Designing an antibody against ribosomal protein bS6

The target is small ribosomal subunit protein bS6, from the Terrabacteria group: MRQYELMCILNPDLEESRIDEIVNRFQEIVRNNGGEVQGVDKWGKKRLAYPIKRFHDGYYVVMNFTGNNELLKELDRIAKITEENLRHIIVRRD

The starting antibody Fv, numbered sequentially along each chain, is: VH: QVQLKQSGPGLVQPGGSLSITCTVSGFSLTSYSVHWVRQSPGKGLEWLGVILSSGRTDYNTPFTSRLSINKDNSKSQVFFKMNSLQSNDTAIYYCARNEQLEIEVIKYWGQGTLVTVSA VL: DIQMTQSPVILSVSPGERVSFSCRASQSISNKLHWYQQRTNGSPRLLIKYASTLESGIPSRFSGSGSGTDFTLSINSVESEDIADYYCQQSDLMPRTFGAGTKLELK

Predicted starting complex, target first:
Amino acid sequence: MRQYELMCILNPDLEESRIDEIVNRFQEIVRNNGGEVQGVDKWGKKRLAYPIKRFHDGYYVVMNFTGNNELLKELDRIAKITEENLRHIIVRRD
Amino acid sequence: QVQLKQSGPGLVQPGGSLSITCTVSGFSLTSYSVHWVRQSPGKGLEWLGVILSSGRTDYNTPFTSRLSINKDNSKSQVFFKMNSLQSNDTAIYYCARNEQLEIEVIKYWGQGTLVTVSA
Amino acid sequence: DIQMTQSPVILSVSPGERVSFSCRASQSISNKLHWYQQRTNGSPRLLIKYASTLESGIPSRFSGSGSGTDFTLSINSVESEDIADYYCQQSDLMPRTFGAGTKLELK
Repeated sequence: MRQYELMCILNPDLEESRIDEIVNRFQEIVRNNGGEVQGVDKWGKKRLAYPIKRFHDGYYVVMNFTGNNELLKELDRIAKITEENLRHIIVRRD
Repeated sequence: QVQLKQSGPGLVQPGGSLSITCTVSGFSLTSYSVHWVRQSPGKGLEWLGVILSSGRTDYNTPFTSRLSINKDNSKSQVFFKMNSLQSNDTAIYYCARNEQLEIEVIKYWGQGTLVTVSA
Repeated sequence: DIQMTQSPVILSVSPGERVSFSCRASQSISNKLHWYQQRTNGSPRLLIKYASTLESGIPSRFSGSGSGTDFTLSINSVESEDIADYYCQQSDLMPRTFGAGTKLELK
């Protein structure tokens, strides 16, 4: 088990309830695949330096968690097929 | 009892550096974010930046080149450092913690640190 | 950046009067508006979050309303302990920004 960080940029026009649903789904993937969610930071809406899919703002979320390679593959897969997710990166932190 | 206690006041020469330590109690820095806000006669309350529970930082654009926020989770301390101070940086500097579930809502404030920049 | 404009600069009232504080955003911030009280020599104190939600421990004489660009903080019966500066702050778009404040004083 290693320490990781997921940073997402979500569609800035989402209602808060939809943001919470997406974030909760990511948390459940971590828990259901043997990981532990260490924290979630809903940073909020920020102006982007470059547009992503025509959006000039993005809603930033950071999740810290523990996991293994199998968990990372599943989380990355789900993040990629989440339409409201404009961009994400998973970085090792330990 | 959530508390944020700041290191004492400072006198800084123009071009000098400011360092403030915010020591927290009643919560973990791994679960909460800490914001920095200053208050001056000229600009009022001004949000400077935040260090997230993850350790990531976000700085207000005018300060990105001279502001650094770090923390030590095990010591319950947040470190604020700003370089190249000038007279208009004279202000009371606050550290503050977010509301329990809303990182964007600032609730608990330190006592403030008066920083005076003089020739 | 989103500019927050508060008016008036000073409110002078007698104890027991109803007062209202105005805050206007330079663009829509939905309900992402928070109100703070600051007494002389004190730190800011959160009163209202998300335009209208009263923070725990804040007297019920305080209330907030509005959405979009126009927001109001109200005290339905001013008490001497309410003498302070009042600030609005938006959290819709980074960076967070504050209004210049309204001073409440007794006649």

All structures and outcomes here are computed predictions, and none has been measured.

Q: The first template, or best design so far, is the starting antibody. Is changing heavy-chain threonine 57 to serine, in CDR-H2, predicted to bind at least as well?

A: Yes, it roughly matches the template, which stays unchanged. Thr57 only grazes the target's Trp43 and serine makes no lasting contact, so the missing methyl group seems to matter little.

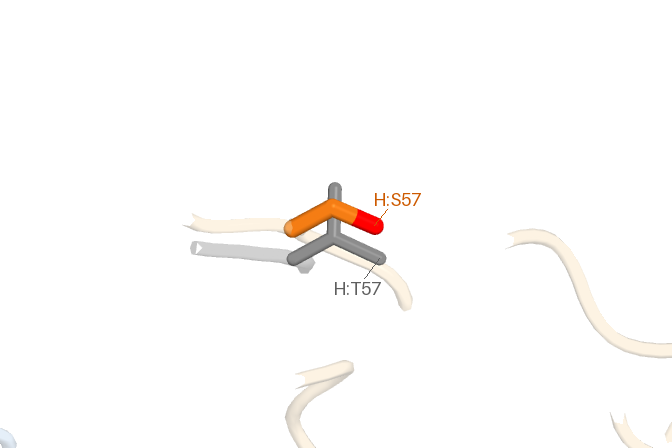
Heavy-chain threonine 57 to serine, with the old side chain gray and the new one orange; target residues, blue in these close-ups, are too distant to appear here. In every panel, a dashed line is a polar contact in that particular model; the discussion ignores those that don't recur across predictions.

Q: What is expected from heavy-chain serine 53 to tyrosine together with light-chain aspartate 92 to tyrosine?

A: Binding is likely impaired, and neither edit is kept. Ser53, in CDR-H2, hydrogen-bonds to the target's Asp41, while Asp92, in CDR-L3, forms a salt bridge with the target's Lys45. The variant cannot be placed reliably on the target. Crowding at one site or lost charge at the other could be responsible.

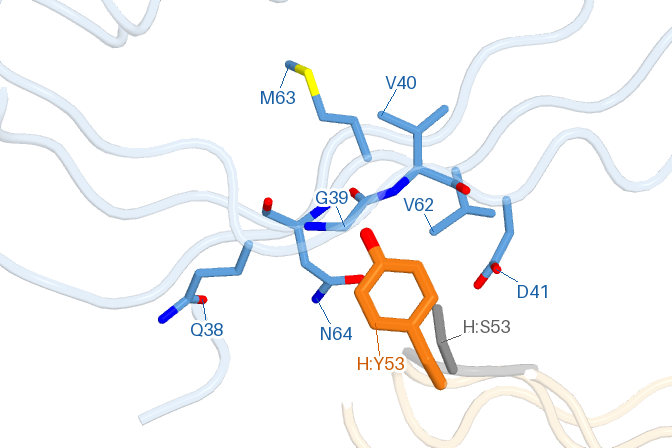
Heavy-chain serine 53 to tyrosine, overlaid on the earlier pose near target Val40, Asp41 and Val62.

Q: Does predicted binding rise after heavy-chain aspartate 58 to leucine, in CDR-H2?

A: No, it falls, and the template stands. Asp58 rests against the target's Trp43 and pairs with its Lys46. Leucine leaves the binding geometry uncertain. It could in principle cover a tryptophan ring, but it cannot balance a lysine's charge, which may explain the loss.

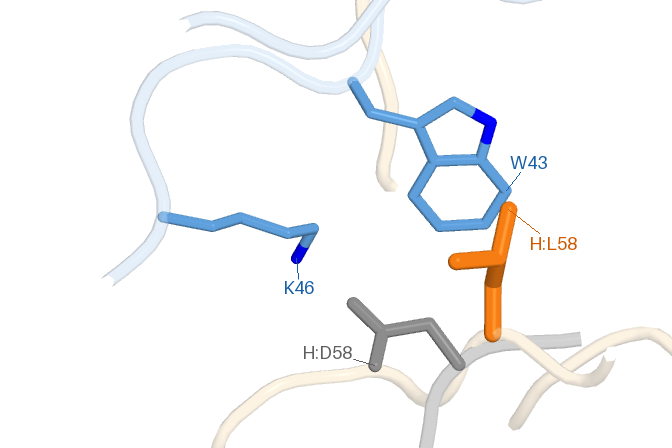
Heavy-chain aspartate 58 to leucine, with target Trp43 and Lys46.

Q: Does combining heavy-chain leucine 52 to tyrosine and arginine 56 to leucine, both in CDR-H2, hold up to the template?

A: No, predicted binding falls short, and both are dropped. Leu52 lies against the target's Asp41 and Trp43. Arg56 stretches along the target's Met7 and Trp43 and forms a salt bridge with its Glu5, despite nearing its positive Arg93. No dependable pose emerges for the variant. Added bulk and the missing charge are both plausible causes.

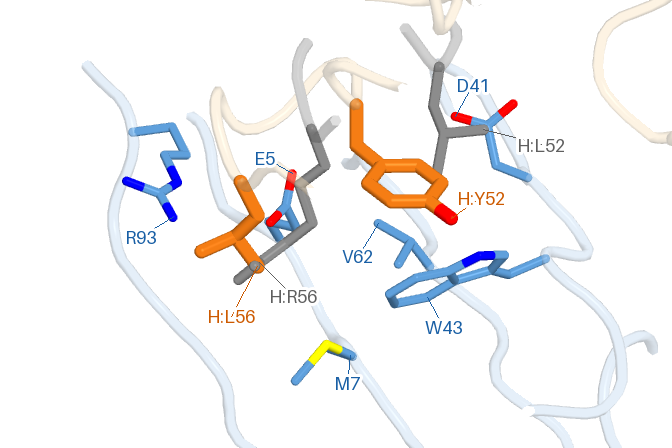
Heavy-chain leucine 52 to tyrosine and arginine 56 to leucine, with target Glu5, Met7, Asp41 and Trp43.

Q: What is the outlook for heavy-chain serine 33 to glycine, in CDR-H1, with heavy-chain glutamate 102 to aspartate, in CDR-H3?

A: Binding is likely improved, and both edits enter the template. Ser33 only brushed the target's Asp41, and glycine makes no stable contact. Glu102 had no regular partner, whereas the shorter Asp102 settles against the target's Lys42 in a salt bridge, although near its negative Glu16.

Meanwhile, heavy-chain Ile103 leaves the target's Lys42 and light-chain Met94 stops leaning on its Trp43. The new charge pair may outweigh these losses, but neither edit is tested alone.

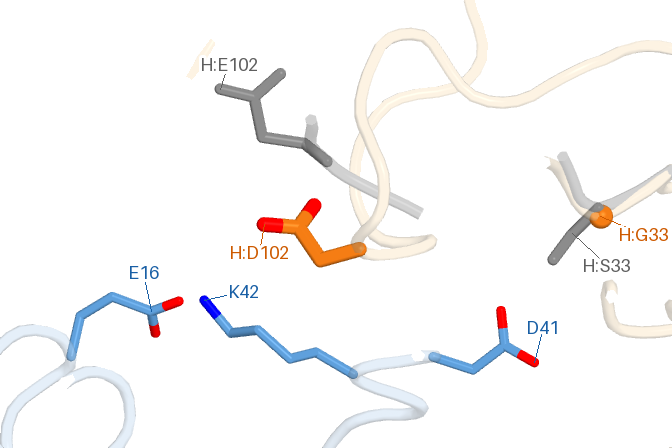
Heavy-chain serine 33 to glycine and glutamate 102 to aspartate, with target Glu16, Asp41 and Lys42.

Q: Does heavy-chain leucine 101 to tyrosine, in CDR-H3, raise predicted binding?

A: No, it falls sharply, so leucine stays. Leu101 only skims the target's strand from Val40 to Lys42, and tyrosine yields no trustworthy pose. Such light contacts do not explain the size of the drop, though the loop in this template may position a larger ring poorly.

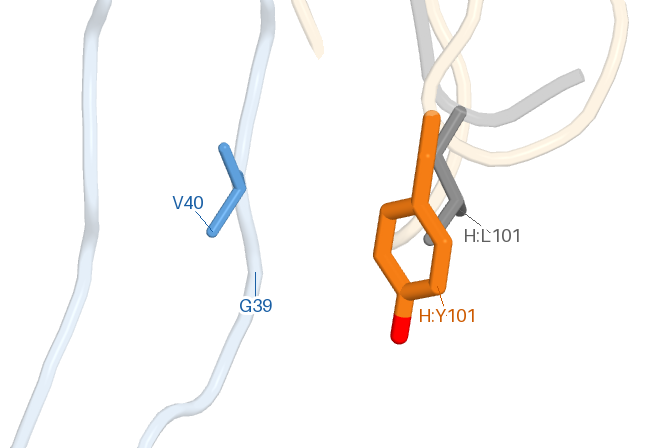
Heavy-chain leucine 101 to tyrosine, with target Gly39 and Val40.

Q: Can light-chain leucine 93 to valine, in CDR-L3, at least equal the template?

A: No, it is predicted to fall far short and is set aside. Leu93 nestles against the target's Lys45 and Lys46, whose long carbon stems offer nonpolar surface. With valine the pose is unresolved. A shorter side chain that branches next to the backbone may not reach across both lysines.

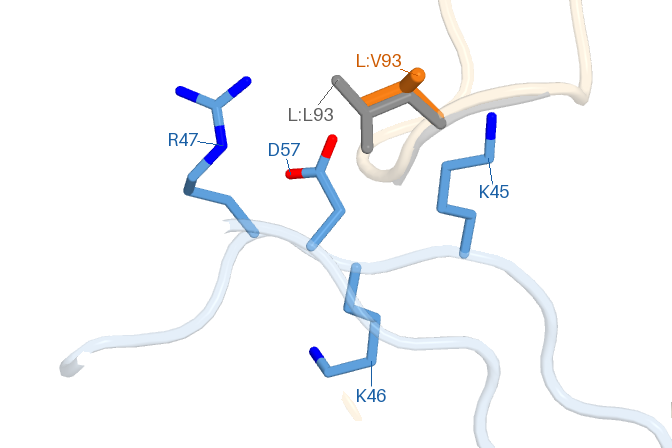
Light-chain leucine 93 to valine, overlaid on the earlier pose near target Lys45, Lys46, Arg47 and Asp57.

Q: How should heavy-chain leucine 52 to tyrosine fare when paired with light-chain aspartate 92 to proline?

A: Binding is likely much impaired, and the template is unchanged. The edits replace the leucine touching the target's Asp41 and Trp43 and remove the charge partner of its Lys45. Proline also constrains the loop backbone. The variant has no convincing placement, and this round cannot divide the blame.

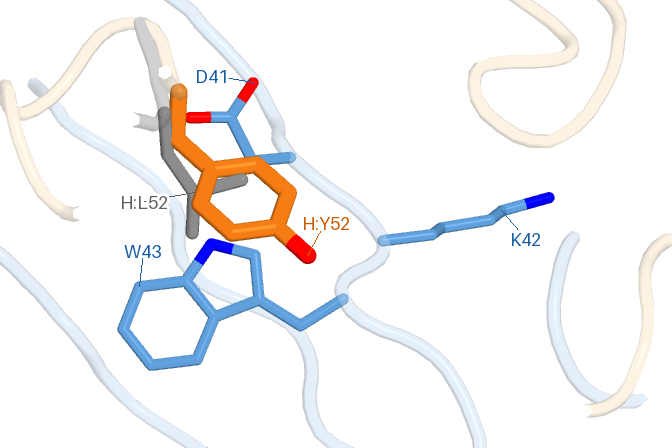
Heavy-chain leucine 52 to tyrosine, with target Asp41, Lys42 and Trp43.

Q: Does computed binding rise with light-chain leucine 93 to tryptophan?

A: No, it falls, and leucine is retained. The ring still touches the target's Lys45 but exchanges Lys46 for Asp57. Contacts shift farther away too: heavy-chain Ser54 loses its backbone hydrogen bond to the target's Asp41 and engages Glu5, while heavy-chain Leu101 gains contact with Val40 and Asp102 stops resting on Lys42. With both valine and tryptophan predicted to do worse, leucine's size and shape seem to suit this spot.

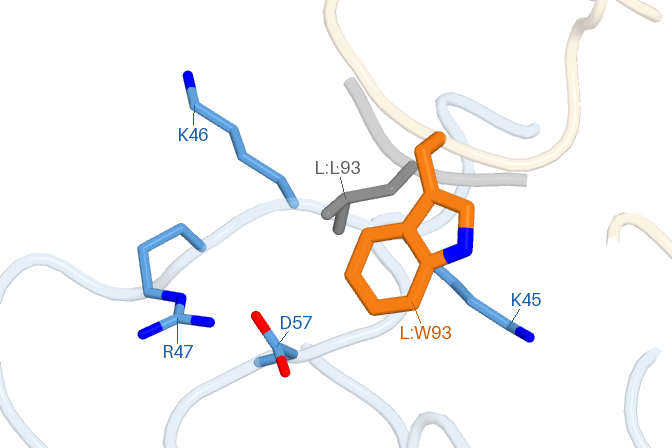
Light-chain leucine 93 to tryptophan, with target Lys45, Lys46, Arg47 and Asp57.

Q: Does heavy-chain isoleucine 103 to threonine, in CDR-H3, do at least as well as the template?

A: Yes, it is predicted to surpass it by a wide margin and becomes the template. Ile103 simply leaned on the target's Trp43. Thr103 lies against the target's Lys42, pairs with it backbone to backbone, and hydrogen-bonds through its hydroxyl to the backbone of Lys42 and Trp43.

Its heavy-chain neighbors also engage. Leu101 meets the target's Val40 and forms a backbone hydrogen bond with Lys42, and Glu104 bonds to the target's Tyr59, although Asp102 no longer rests on Lys42. An exposed strand offers backbone groups that isoleucine's side chain cannot satisfy, so the small polar replacement probably helps seat the whole loop.

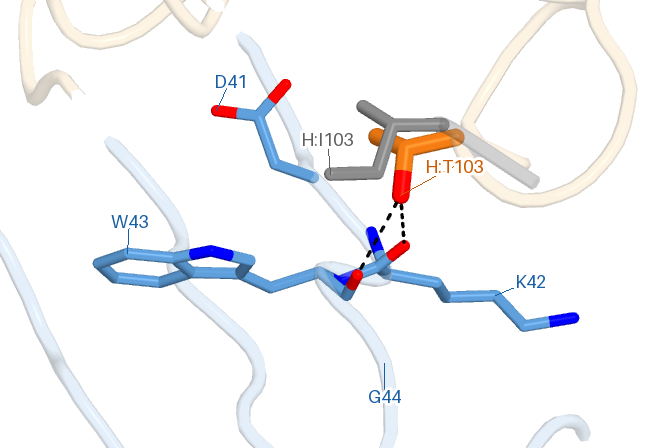
Heavy-chain isoleucine 103 to threonine, with target Asp41, Lys42, Trp43 and Gly44.

Q: What is expected from heavy-chain leucine 101 to tyrosine on this template?

A: Binding is likely improved, and tyrosine is carried forward. Like leucine, it touches the target's Val40 and keeps the backbone bond to Lys42, so the contacts alone do not explain the gain. The same edit was strongly disfavored earlier, and the two templates differ only at heavy-chain position 103. Thr103 may hold the loop where the ring can fit.

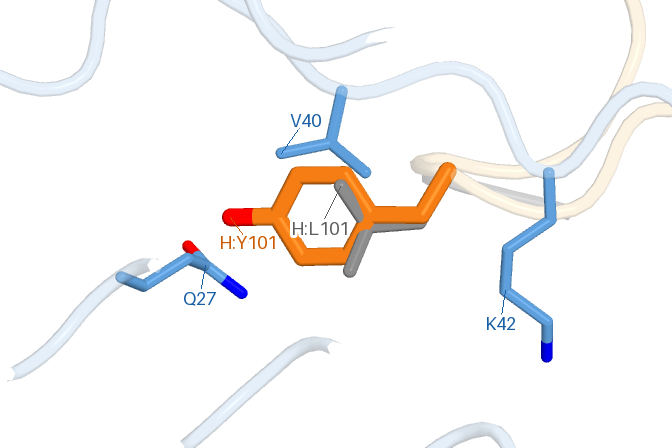
Heavy-chain leucine 101 to tyrosine, with target Gln27, Val40 and Lys42.

Q: Does heavy-chain leucine 52 to phenylalanine increase predicted binding?

A: No, it drops steeply, and the edit is discarded. Phenylalanine keeps contact with the target's Trp43 but loses Asp41. Heavy-chain Ser54 also loses a hydrogen bond to Asp41, and heavy-chain Asp58 loses its hydrogen bond and close contact with Trp43. The rigid ring seems to displace the surrounding loop.

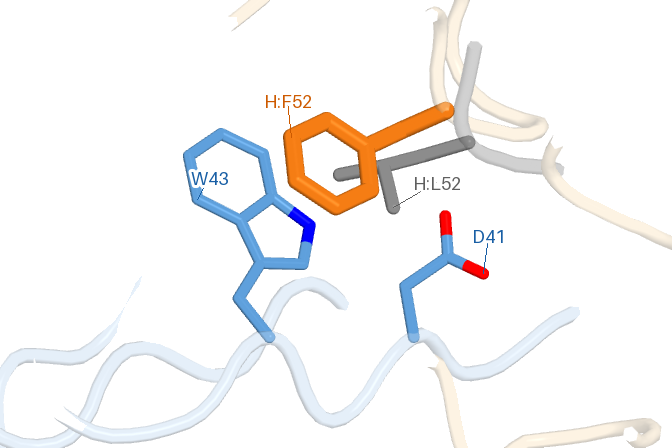
Heavy-chain leucine 52 to phenylalanine, with target Asp41 and Trp43.

Q: Does heavy-chain serine 54 to arginine, in CDR-H2, reach the template's level?

A: No, predicted binding falls far below it, so serine stays. Ser54 hydrogen-bonds to the target's Asp41 through both backbone and side chain. Arginine might seem a natural partner for aspartate, yet the variant finds no credible pose. This close fit probably needs a short hydroxyl side chain more than an opposite charge.

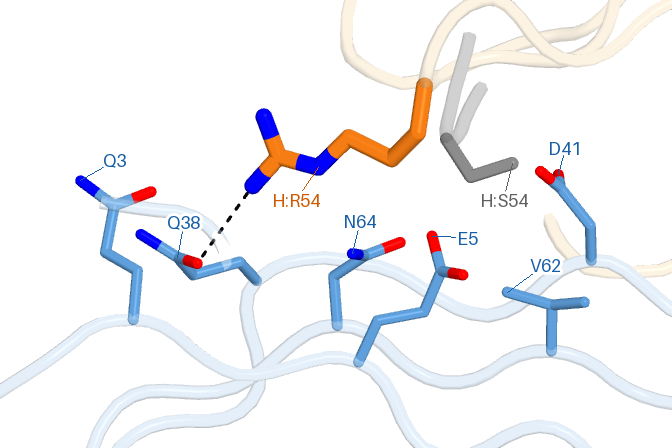
Heavy-chain serine 54 to arginine, with target Glu5, Gln38, Asp41 and Asn64.

Q: What is the forecast for light-chain aspartate 92 to glutamate?

A: Binding is likely impaired, and aspartate remains. Both residues form the salt bridge with the target's Lys45, so the contacts leave the difference unexplained. The longer, more flexible glutamate may cost more to hold in place.

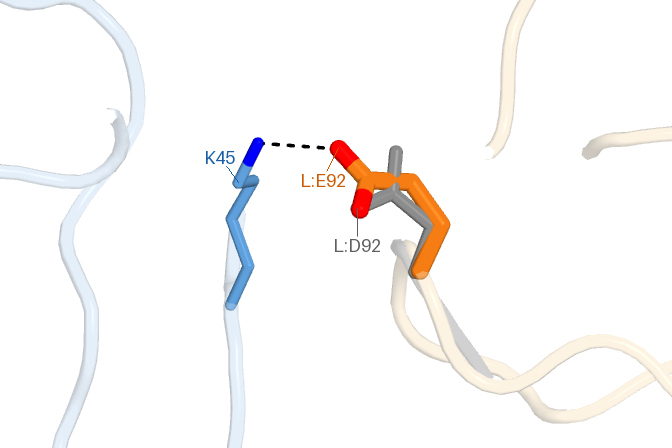
Light-chain aspartate 92 to glutamate, with target Lys45.

Q: Does predicted binding rise after heavy-chain leucine 52 to tyrosine on its own?

A: No, it falls heavily, and the template stands. Like phenylalanine, tyrosine touches the target's Trp43 but loses Asp41. Heavy-chain Ser54 gives up its hydrogen bonds to Asp41, and heavy-chain Asp58 its bond to Trp43. The similar results suggest that ring bulk is the problem, and it may have contributed in the earlier paired rounds.

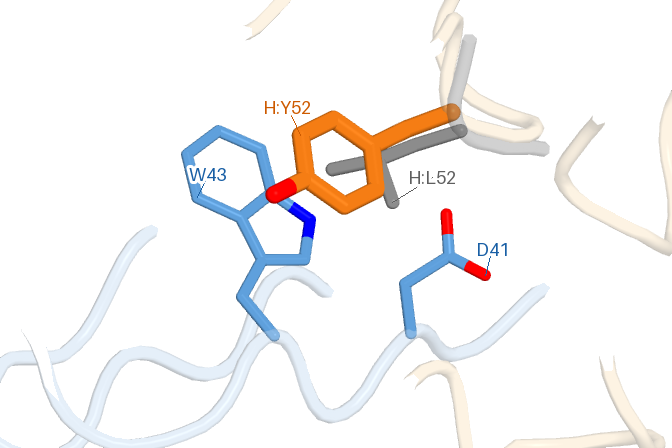
Heavy-chain leucine 52 to tyrosine, with target Asp41 and Trp43.

Q: Do heavy-chain tyrosine 101 to tryptophan and aspartate 102 to tryptophan together match or beat the template?

A: No, they are predicted to fall short, and neither is kept. Trp101 retains the target's Val40 and reaches its Val23 but loses the backbone bond to Lys42. Trp102 bonds to Lys42 through its own backbone and removes the negative charge near the target's Glu16. However, heavy-chain Thr103 loses its hold on Lys42. The extra bulk may unseat the loop, though either edit could be responsible.

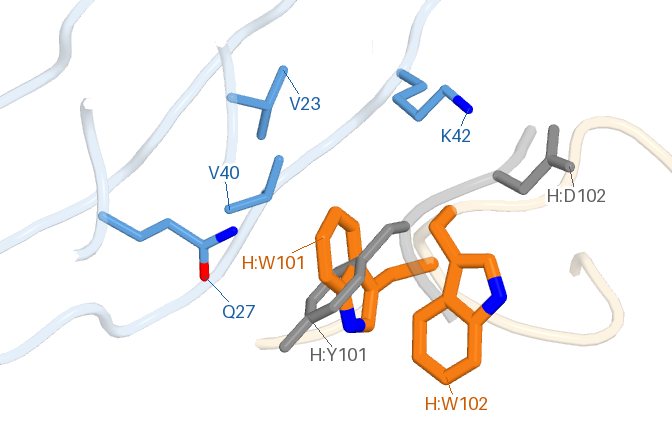
Heavy-chain tyrosine 101 to tryptophan and aspartate 102 to tryptophan, with target Val23, Gln27, Val40 and Lys42.

Q: Which design is best overall?

A: It carries heavy-chain serine 33 to glycine, leucine 101 to tyrosine, glutamate 102 to aspartate and isoleucine 103 to threonine. It is predicted to bind far better than the start, with a confidently modelled interface.

Its sequence is: VH: QVQLKQSGPGLVQPGGSLSITCTVSGFSLTSYGVHWVRQSPGKGLEWLGVILSSGRTDYNTPFTSRLSINKDNSKSQVFFKMNSLQSNDTAIYYCARNEQYDTEVIKYWGQGTLVTVSA VL: DIQMTQSPVILSVSPGERVSFSCRASQSISNKLHWYQQRTNGSPRLLIKYASTLESGIPSRFSGSGSGTDFTLSINSVESEDIADYYCQQSDLMPRTFGAGTKLELK

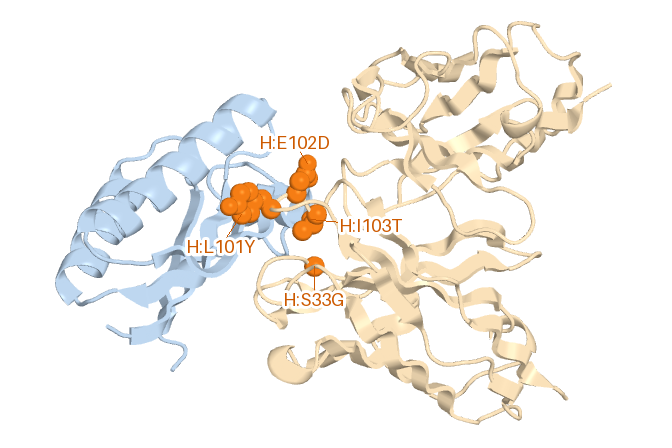
The final complex, with the target pale blue, the binder pale orange and side chains that differ from the start as orange spheres.

Q: What does this target want from a binder?

A: The predictions favor a close fit along the target's strand from Val40 to Lys46. In the heavy chain, small hydroxyl-bearing Ser53 and Ser54 serve the target's Asp41, while Leu52 fits against Asp41 and Trp43. Arg56 and Asp58 touch Trp43 and complement the charges of the target's Glu5 and Lys46. Polar Thr103 binds the strand's backbone, and with it in place, tyrosine is favored at position 101 beside the target's Val40.

In the light chain, the predictions favor a short acid at 92 for the target's Lys45 and leucine at 93 across Lys45 and Lys46. Light-chain Met94 and Arg96 bond to the strand's backbone and Lys32 pairs with the target's Glu16, though these positions are not varied.

The predictions disfavor aromatic rings at heavy-chain 52, arginine at 54, leucine at 58 and paired tryptophans at 101 and 102, along with glutamate at light-chain 92 and valine or tryptophan at 93. Above all, they favor side chains that preserve the hydrogen bonds along this strand over larger ones that disturb them.